The target is a MotY N-terminal domain-containing protein from a Gammaproteobacteria bacterium. The binding site is mostly helical, with nonpolar side chains flanked by charged ones.

Target sequence: MLTKNNTDTLRLRSLLFSMLVIASSSSAAEFEVGEPWKTIEGWQIRVDRSLDNSCFLIRRYPDNSLLQLGYNKPSQSMYIMVGSPSWQSLEAGEKQPITLRFGHAEPRVIQANRVEQYGVPVLVAGLGPYEKLGDFMNEFMLKHSLRVEYPNAAALRLSLKSSFKGVAVLKDCQKRFDKMEPEKD

Starting minibinder, 67 residues: MTREEVLYDFLDFLLDIYLFMKYNPKSARRKYRREFRRQFRRKLRRYSRFLSRDELRRLRELFREAV

This is the structural model for those sequences.
């Protein structure tokens, strides 16, 4: 069931804070963003405390590409990040259209910004308000692959194996951390 | 109801089952598995006309993984 967190009075800076640097020297945590929550079949679920305890899922692939899907609680929306070391020709800060294709479904075009995160070029795109994401989430959970394309660059093909379980644990994470906020129910 | 709304309802139902099975003891999981199967079959009968063959196969697969 959905939890409500809109009764608080907030001073909000609803910007993408992907520049939060967490310096870590442990073996596999060099690129760690957020706090770990759980891992399920290759999907890491973590909590971004800088976004009002917004949970996200992330998967890193053998070729060092990555896929991240997360809540943006301050804006009541979700976002997607995709990154690849092969995208070095992207200009920083330039917004550009990218195409997402789940399996063989009709492609979707969304607007993305280039940022530098996780040691590779990353494209970040807002997915819109939480209540309007049903179709995107259906495809993410049902399909086995996501193809990401943009003009003049190599396409990424990312496995969505076990994404249903990843989303389940992501939903559980957000429910848990929503309980940690003071609210009147 | 649209196809997208039917899929969303099905997937939300399956997410709840998955979390129930993941976080409850074996005796509760065994006790409720039959009920969940009955509810799933009822949803299939009611809504399958809105869904493709591939979508139905995928939903059955996800249900099998959840229980």
């Amino acid at each position: 069931m959905l939890t409500k967190n809109n009764t608080d009075t907030l001073r909000l800076r609803s910007l993408l804070f992907s520049m939060l640097v967490i310096a870590s020297s442990s073996s596999a945590a060099e690129f760690e963003v957020g706090e770990p929550w759980k891992t399920i079949e290759g999907w890491q679920i973590r909590v971004d405390r800088s976004l009002d305890n917004s949970c996200f899922l992330i998967r890193r692939y053998p070729d060092n590409s990555l896929l991240q899907l997360g809540y943006n609680k301050p804006s009541q929306s979700m976002y997607i990040m995709v990154g690849s070391p092969s995208w070095q020709s992207l200009e920083a800060g330039e917004k550009q259209p990218i195409t997402l294709r789940f399996g063989h479904a009709e492609p979707r075009v969304i607007q993305a910004n280039r940022v530098e995160q996780y040691g590779v070029p990353v494209l970040v795109a807002g997915l819109g308000p939480y209540e309007k994401l049903g179709d995107f989430m259906n495809e993410f959970m049902l399909k086995h692959s996501l193809r990401v394309e943009y003009p003049n660059a190599a396409a990424l093909r990312l496995s969505l194996k076990s994404s249903f379980k990843g989303v389940a644990v992501l939903k559980d994470c957000q429910k848990r951390f929503d309980k940690m906020e003071p609210e009147k129910d | 109801m649209t196809r997208e709304e039917v899929l969303y309802d099905f997937l939300d139902f399956l997410l709840d089952i998955y979390l129930f099975m993941k976080y409850n003891p074996k005796s509760a999981r065994r006790k409720y598995r039959r009920e969940f199967r009955r509810q799933f079959r009822r949803k299939l009968r009611r809504y399958s006309r809105f869904l493709s063959r591939d979508e139905l196969r995928r939903l059955r697969e996800l249900f099998r993984e959840a229980v």

The binder's first helix lies along the target's Met141, Leu142, Phe164 and Ala168, supported by its third helix. Nothing here is measured: all structures and effects on binding are model predictions. Each round is compared with the reference, the best design so far.

Round 1. What does mutating binder leucine 11 to phenylalanine do?

Result: The prediction is about level. Like leucine, the ring rests against target Asn138, Met141, Leu142 and Phe164, so this largely nonpolar patch seems to accept either.

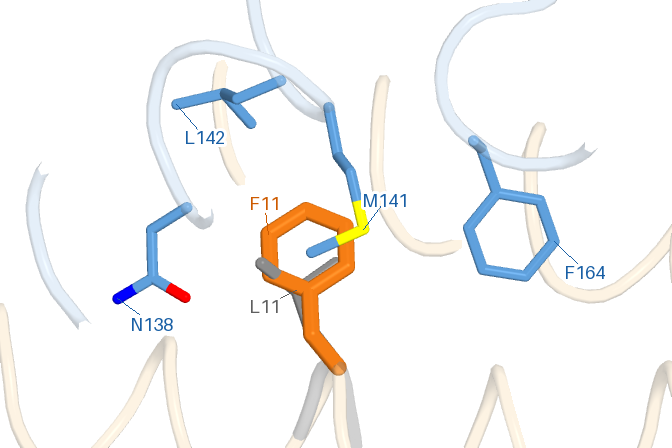
Leucine 11 to phenylalanine by target Met141, Leu142 and Phe164, with the old side chain gray, the new orange and the target blue. Throughout, dashed lines are the polar contacts of just the one model drawn; a bond that most other predictions lack is treated as absent in the text.

Round 2. How does glutamate 4 to methionine fare?

Result: It comes out behind in the prediction. Methionine still touches target Asp135 and removes a like-charge pairing, but the backbone hydrogen bond to target Asn138 disappears, which may cost more.

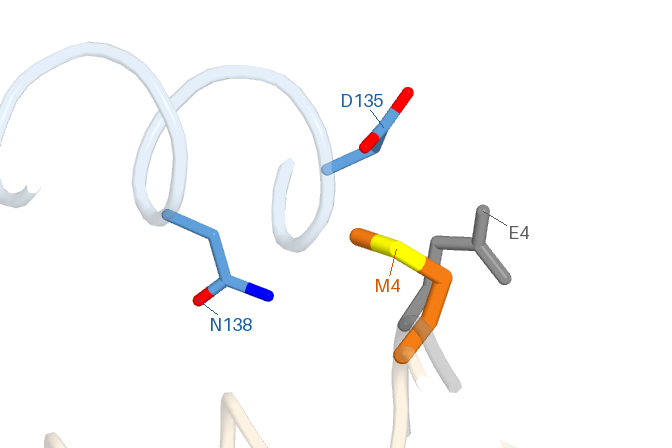
Glutamate 4 to methionine beside target Asp135 and Asn138.

Round 3. What about leucine 11 to tryptophan with arginine 58 to threonine?

Result: The pair falls far behind, with no reliable predicted placement. Tryptophan may crowd the patch around target Met141, while threonine is probably too short to replace arginine's hydrogen bond to the target's Leu142 backbone.

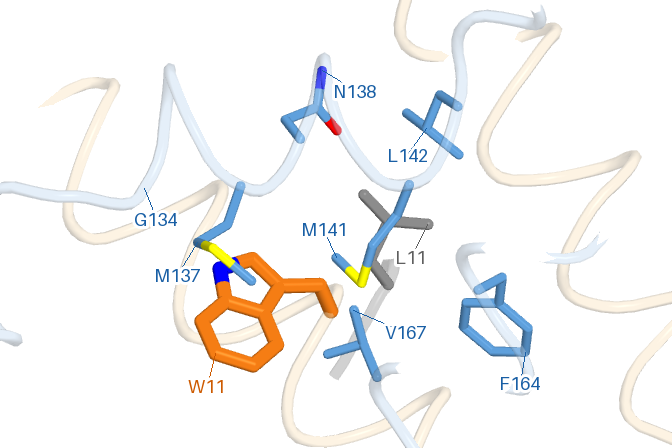
Leucine 11 to tryptophan near target Met141, Leu142 and Phe164.

Round 4. What follows from leucine 7 to tyrosine and leucine 14 to valine?

Result: The prediction puts this far behind and leaves the binder's position uncertain. Leu7 lies against target Asn138 and Leu142, and Leu14 against Phe164. Extra bulk at the first or shorter reach at the second could spoil the fit.

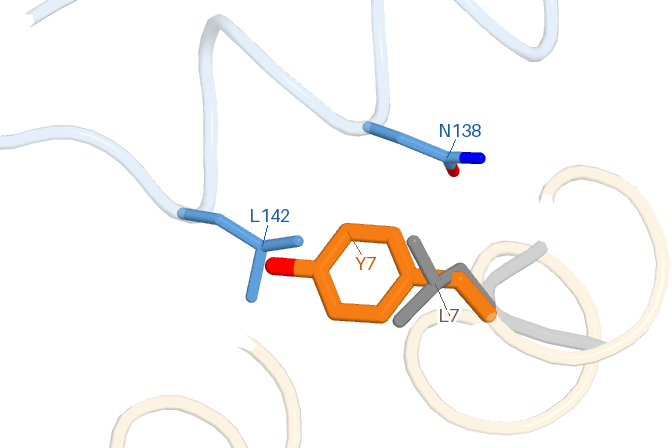
Leucine 7 to tyrosine, overlaid on the earlier pose, by target Asn138 and Leu142.

Round 5. How about leucine 11 to glutamate with leucine 59 to isoleucine?

Result: This lands far behind, without a dependable modelled complex. Leu59 only grazes target Leu142, so the likelier cause is burying a charge at position 11, though the mutations are not separated.

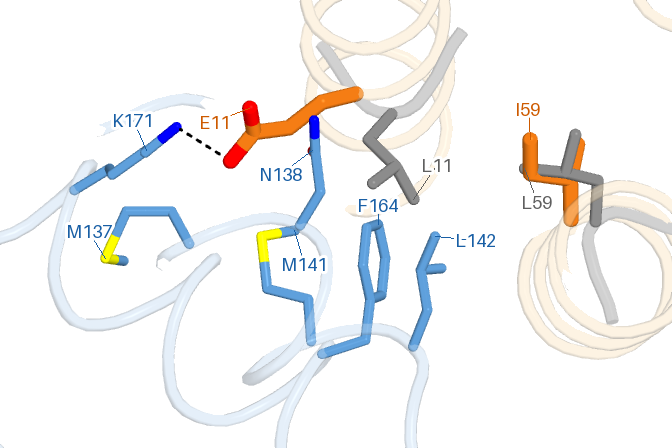
Leucine 11 to glutamate and leucine 59 to isoleucine near target Met141, Leu142 and Phe164.

Round 6. What happens with leucine 11 to lysine and tyrosine 18 to threonine?

Result: The variant trails far behind in the prediction, with no trustworthy docking. Lysine brings charge to the same greasy patch, and threonine removes a ring that covers target Phe164, Lys165 and Ala168. Both plausibly hurt.

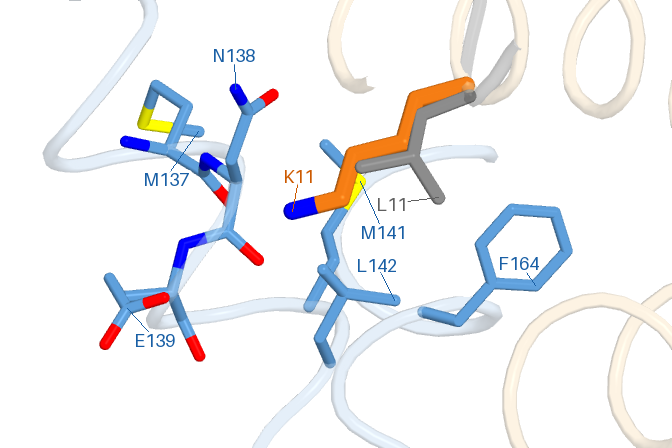
Leucine 11 to lysine, overlaid on the earlier pose, near target Met141, Leu142 and Phe164.

Round 7. Where do leucine 7 to valine and leucine 62 to isoleucine lead?

Result: The prediction hardly moves, and the reference stays. Val7 still meets target Asn138 and Leu142, and Ile62 still meets Phe164, although binder Asp12 loses its salt bridge to target Lys171.

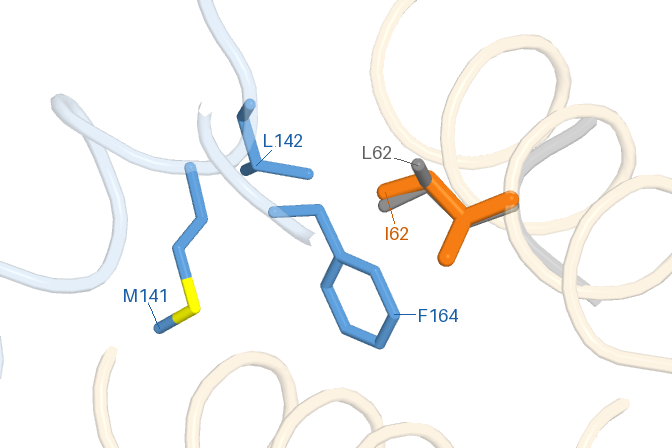
Leucine 62 to isoleucine near target Met141, Leu142 and Phe164.

Round 8. What do leucine 7 to arginine and leucine 15 to isoleucine do?

Result: Together they come out far ahead in the prediction and become the reference. Arg7 keeps leucine's contacts and adds salt bridges to target Asp135 and Glu139, despite approaching the like-charged Lys143. Ile15 stays against target Met141, Phe164 and Ala168, trading Val167 for Lys171. The Asp12 salt bridge is lost. Either mutation could supply the gain.

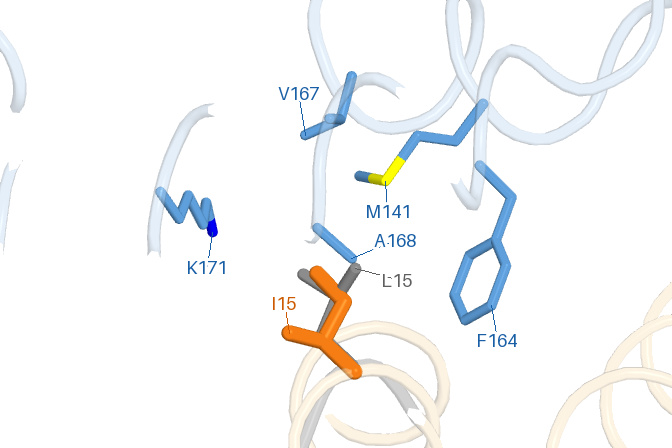
Leucine 15 to isoleucine among target Met141, Phe164, Val167, Ala168 and Lys171.

Round 9. What comes of leucine 11 to serine with leucine 19 to tyrosine?

Result: They finish far behind, and the predicted arrangement is unreliable. Small, polar serine probably leaves the patch around target Leu142 uncovered, and tyrosine may not fit where Leu19 meets target Ala168 and Asp172.

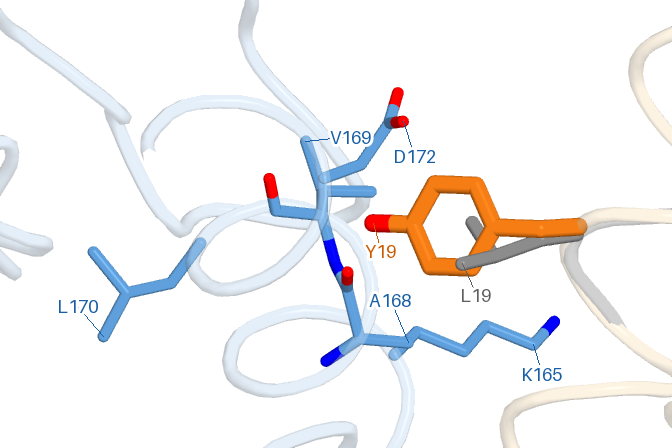
Leucine 19 to tyrosine, overlaid on the earlier pose, near target Ala168 and Asp172.

Round 10. How does arginine 58 to isoleucine compare?

Result: This single mutation drops far behind in the prediction. Arginine hydrogen-bonds to the target backbone at Met141 and Leu142 and leans on Leu142 and His144. Isoleucine keeps only the Leu142 packing, suggesting that arginine's reach and hydrogen-bond donors matter.

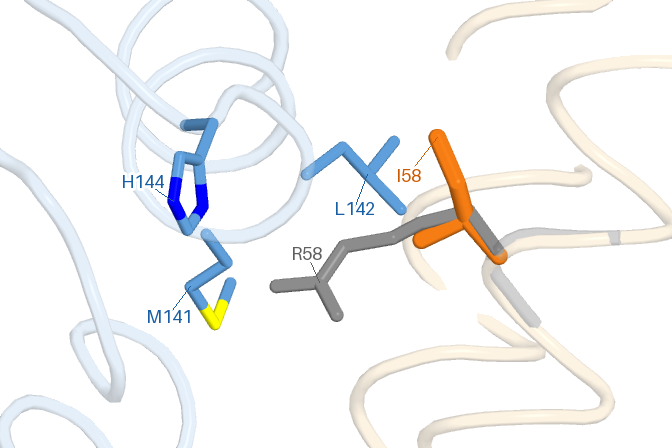
Arginine 58 to isoleucine beside target Met141, Leu142 and His144.

Round 11. What is the effect of tyrosine 23 to glutamate?

Result: It moves ahead in the prediction and is carried forward. Tyrosine hydrogen-bonds to target Lys38 and Asp172, whereas glutamate finds no consistent partner, so the contacts do not explain the gain.

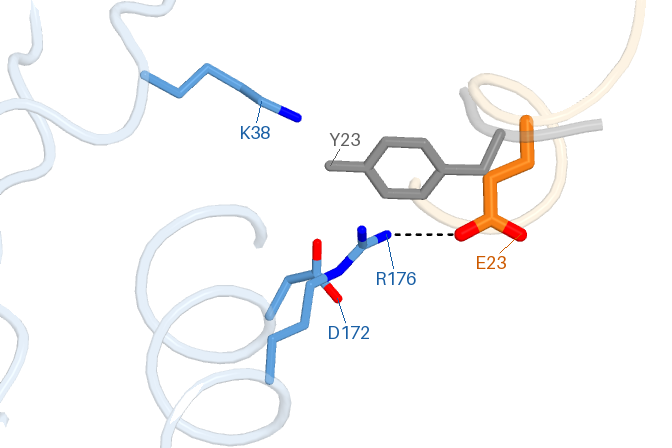
Tyrosine 23 to glutamate near target Lys38, Asp172 and Arg176.

Round 12. What about arginine 7 to leucine with tyrosine 8 to valine?

Result: The prediction places the pair ahead, making it the reference. Leu7 gives up arginine's salt bridges but still packs against target Asn138 and Leu142. Val8 settles against target Gly134, where tyrosine only brushed Asn138. Binder Glu4 gains contact with Gly134 and a hydrogen bond to Asp135's backbone, and Asp12 regains target Lys171. The smaller valine may let the helix sit closer. Arg7 proves dispensable here, hinting that Ile15 contributed in round 8.

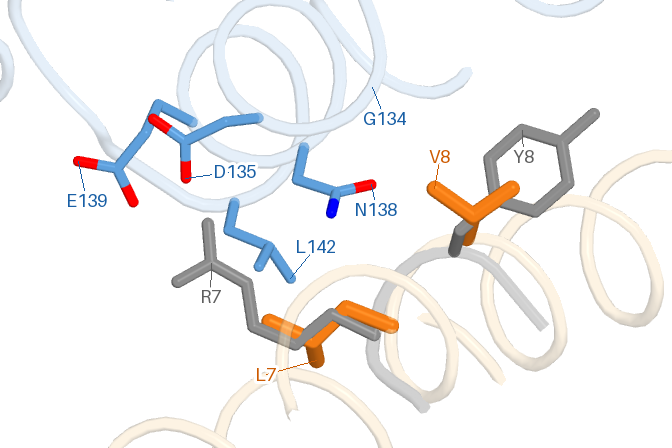
Arginine 7 to leucine and tyrosine 8 to valine by target Gly134, Asp135, Asn138 and Leu142.

Round 13. How do leucine 11 to glycine and leucine 19 to glutamate fare?

Result: They come out far behind, with no convincing predicted complex. Glycine removes the side chain covering target Met141 and Leu142 and can destabilize a helix, while Glu19 may be repelled by target Asp172.

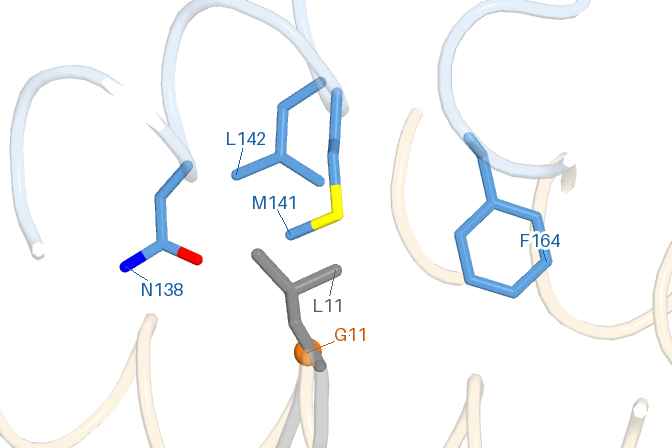
Leucine 11 to glycine by target Asn138, Met141, Leu142 and Phe164.

Round 14. What follows from glutamate 23 to aspartate and glutamate 65 to serine?

Result: The prediction is roughly even, so neither is kept. In the current reference, Glu23 forms a salt bridge with target Arg176 while lying near the like-charged Asp172. The shorter aspartate loses both interactions, which may offset each other. Position 65 only skims target Lys165 either way.

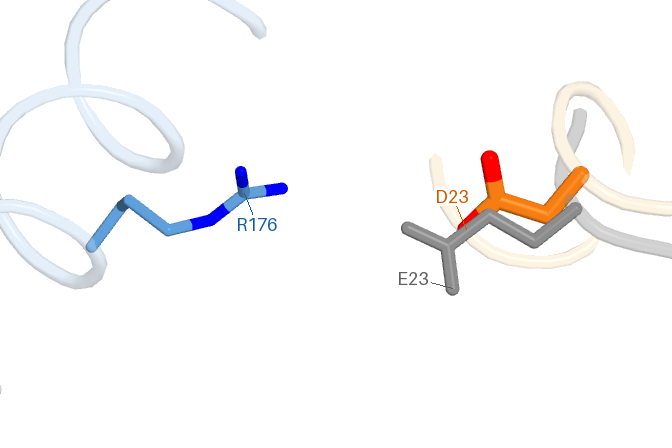
Glutamate 23 to aspartate near target Arg176.

Round 15. What happens with valine 8 to glutamine and isoleucine 15 to leucine?

Result: This variant falls behind in the prediction. Leu15 meets the same target residues as isoleucine, but Gln8 makes only glancing contact with target Gly134 and Asn138. Binder Glu4 loses Gly134, Leu7 loses Asn138, and Asp12 loses Lys171. The helix may sit less snugly, though neither mutation is isolated.

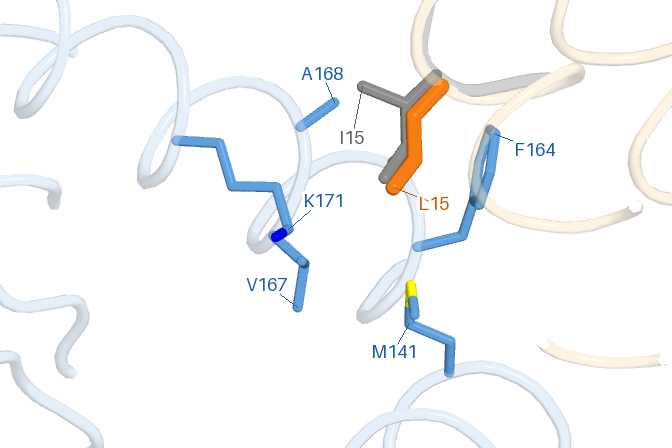
Isoleucine 15 to leucine among target Met141, Phe164, Ala168 and Lys171.

Round 16. What do aspartate 12 to tryptophan and arginine 58 to lysine do?

Result: The prediction leaves them behind. Trp12 touches target Lys171 but cannot form a salt bridge. Lys58 stays against target Leu142 yet loses the backbone hydrogen bonds and His144, so positive charge alone may not replace arginine.

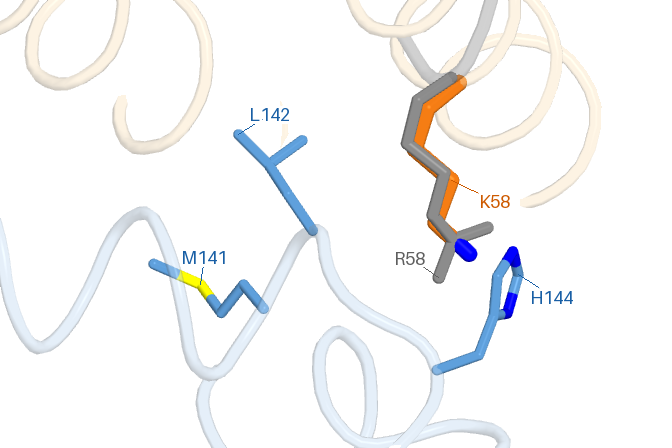
Arginine 58 to lysine beside target Met141, Leu142 and His144.

Round 17. How about glutamate 4 to aspartate with isoleucine 15 to glutamate?

Result: These come out behind in the prediction. The shorter Asp4 loses target Gly134 and the hydrogen bond to Asp135's backbone. Glu15 gains a salt bridge to target Lys171 but leaves Met141, and binder Glu23 loses target Arg176. The new ion pair apparently does not repay these losses.

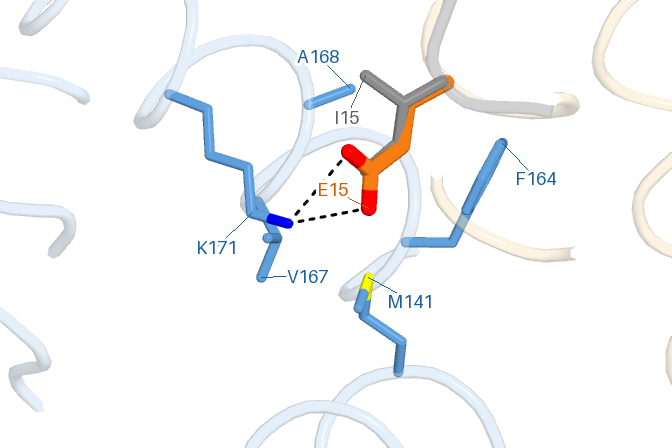
Isoleucine 15 to glutamate among target Met141, Phe164, Ala168 and Lys171.

The best design is that of round 12, which carries Val8, Ile15 and Glu23. It has a confidently modelled interface and comes out far ahead of the start in the prediction.

Final sequence: MTREEVLVDFLDFLIDIYLFMKENPKSARRKYRREFRRQFRRKLRRYSRFLSRDELRRLRELFREAV

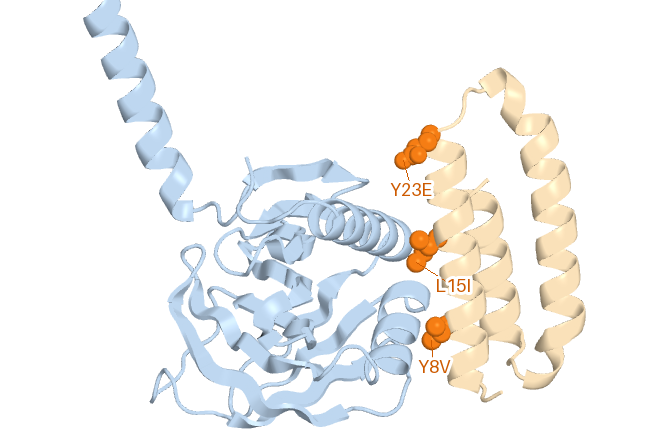
The final complex, with the target pale blue, the binder pale orange and side chains that differ from the start as orange spheres.

Against this target, the predictions favor a nonpolar helix face over Met141, Leu142, Phe164 and Ala168. Binder position 11 is central and accepts leucine or phenylalanine. Leu7, Leu14, Ile15, Tyr18, Leu19 and Leu62 surround it, with the compact Val8 against target Gly134.

At the edges, the predictions favor Arg58 for hydrogen bonds to the target's Met141 and Leu142 backbone, Glu4 near target Asp135 and Asn138, and an acidic residue at 23. Asp12 pairs with target Lys171, though that salt bridge comes and goes.

The predictions argue against replacing Arg58 or Glu4, putting charge at 15, or using charged, tiny or very bulky residues at 11. Only isoleucine at 58 and methionine at 4 are isolated as causes of a loss; the other warnings rest on paired mutations.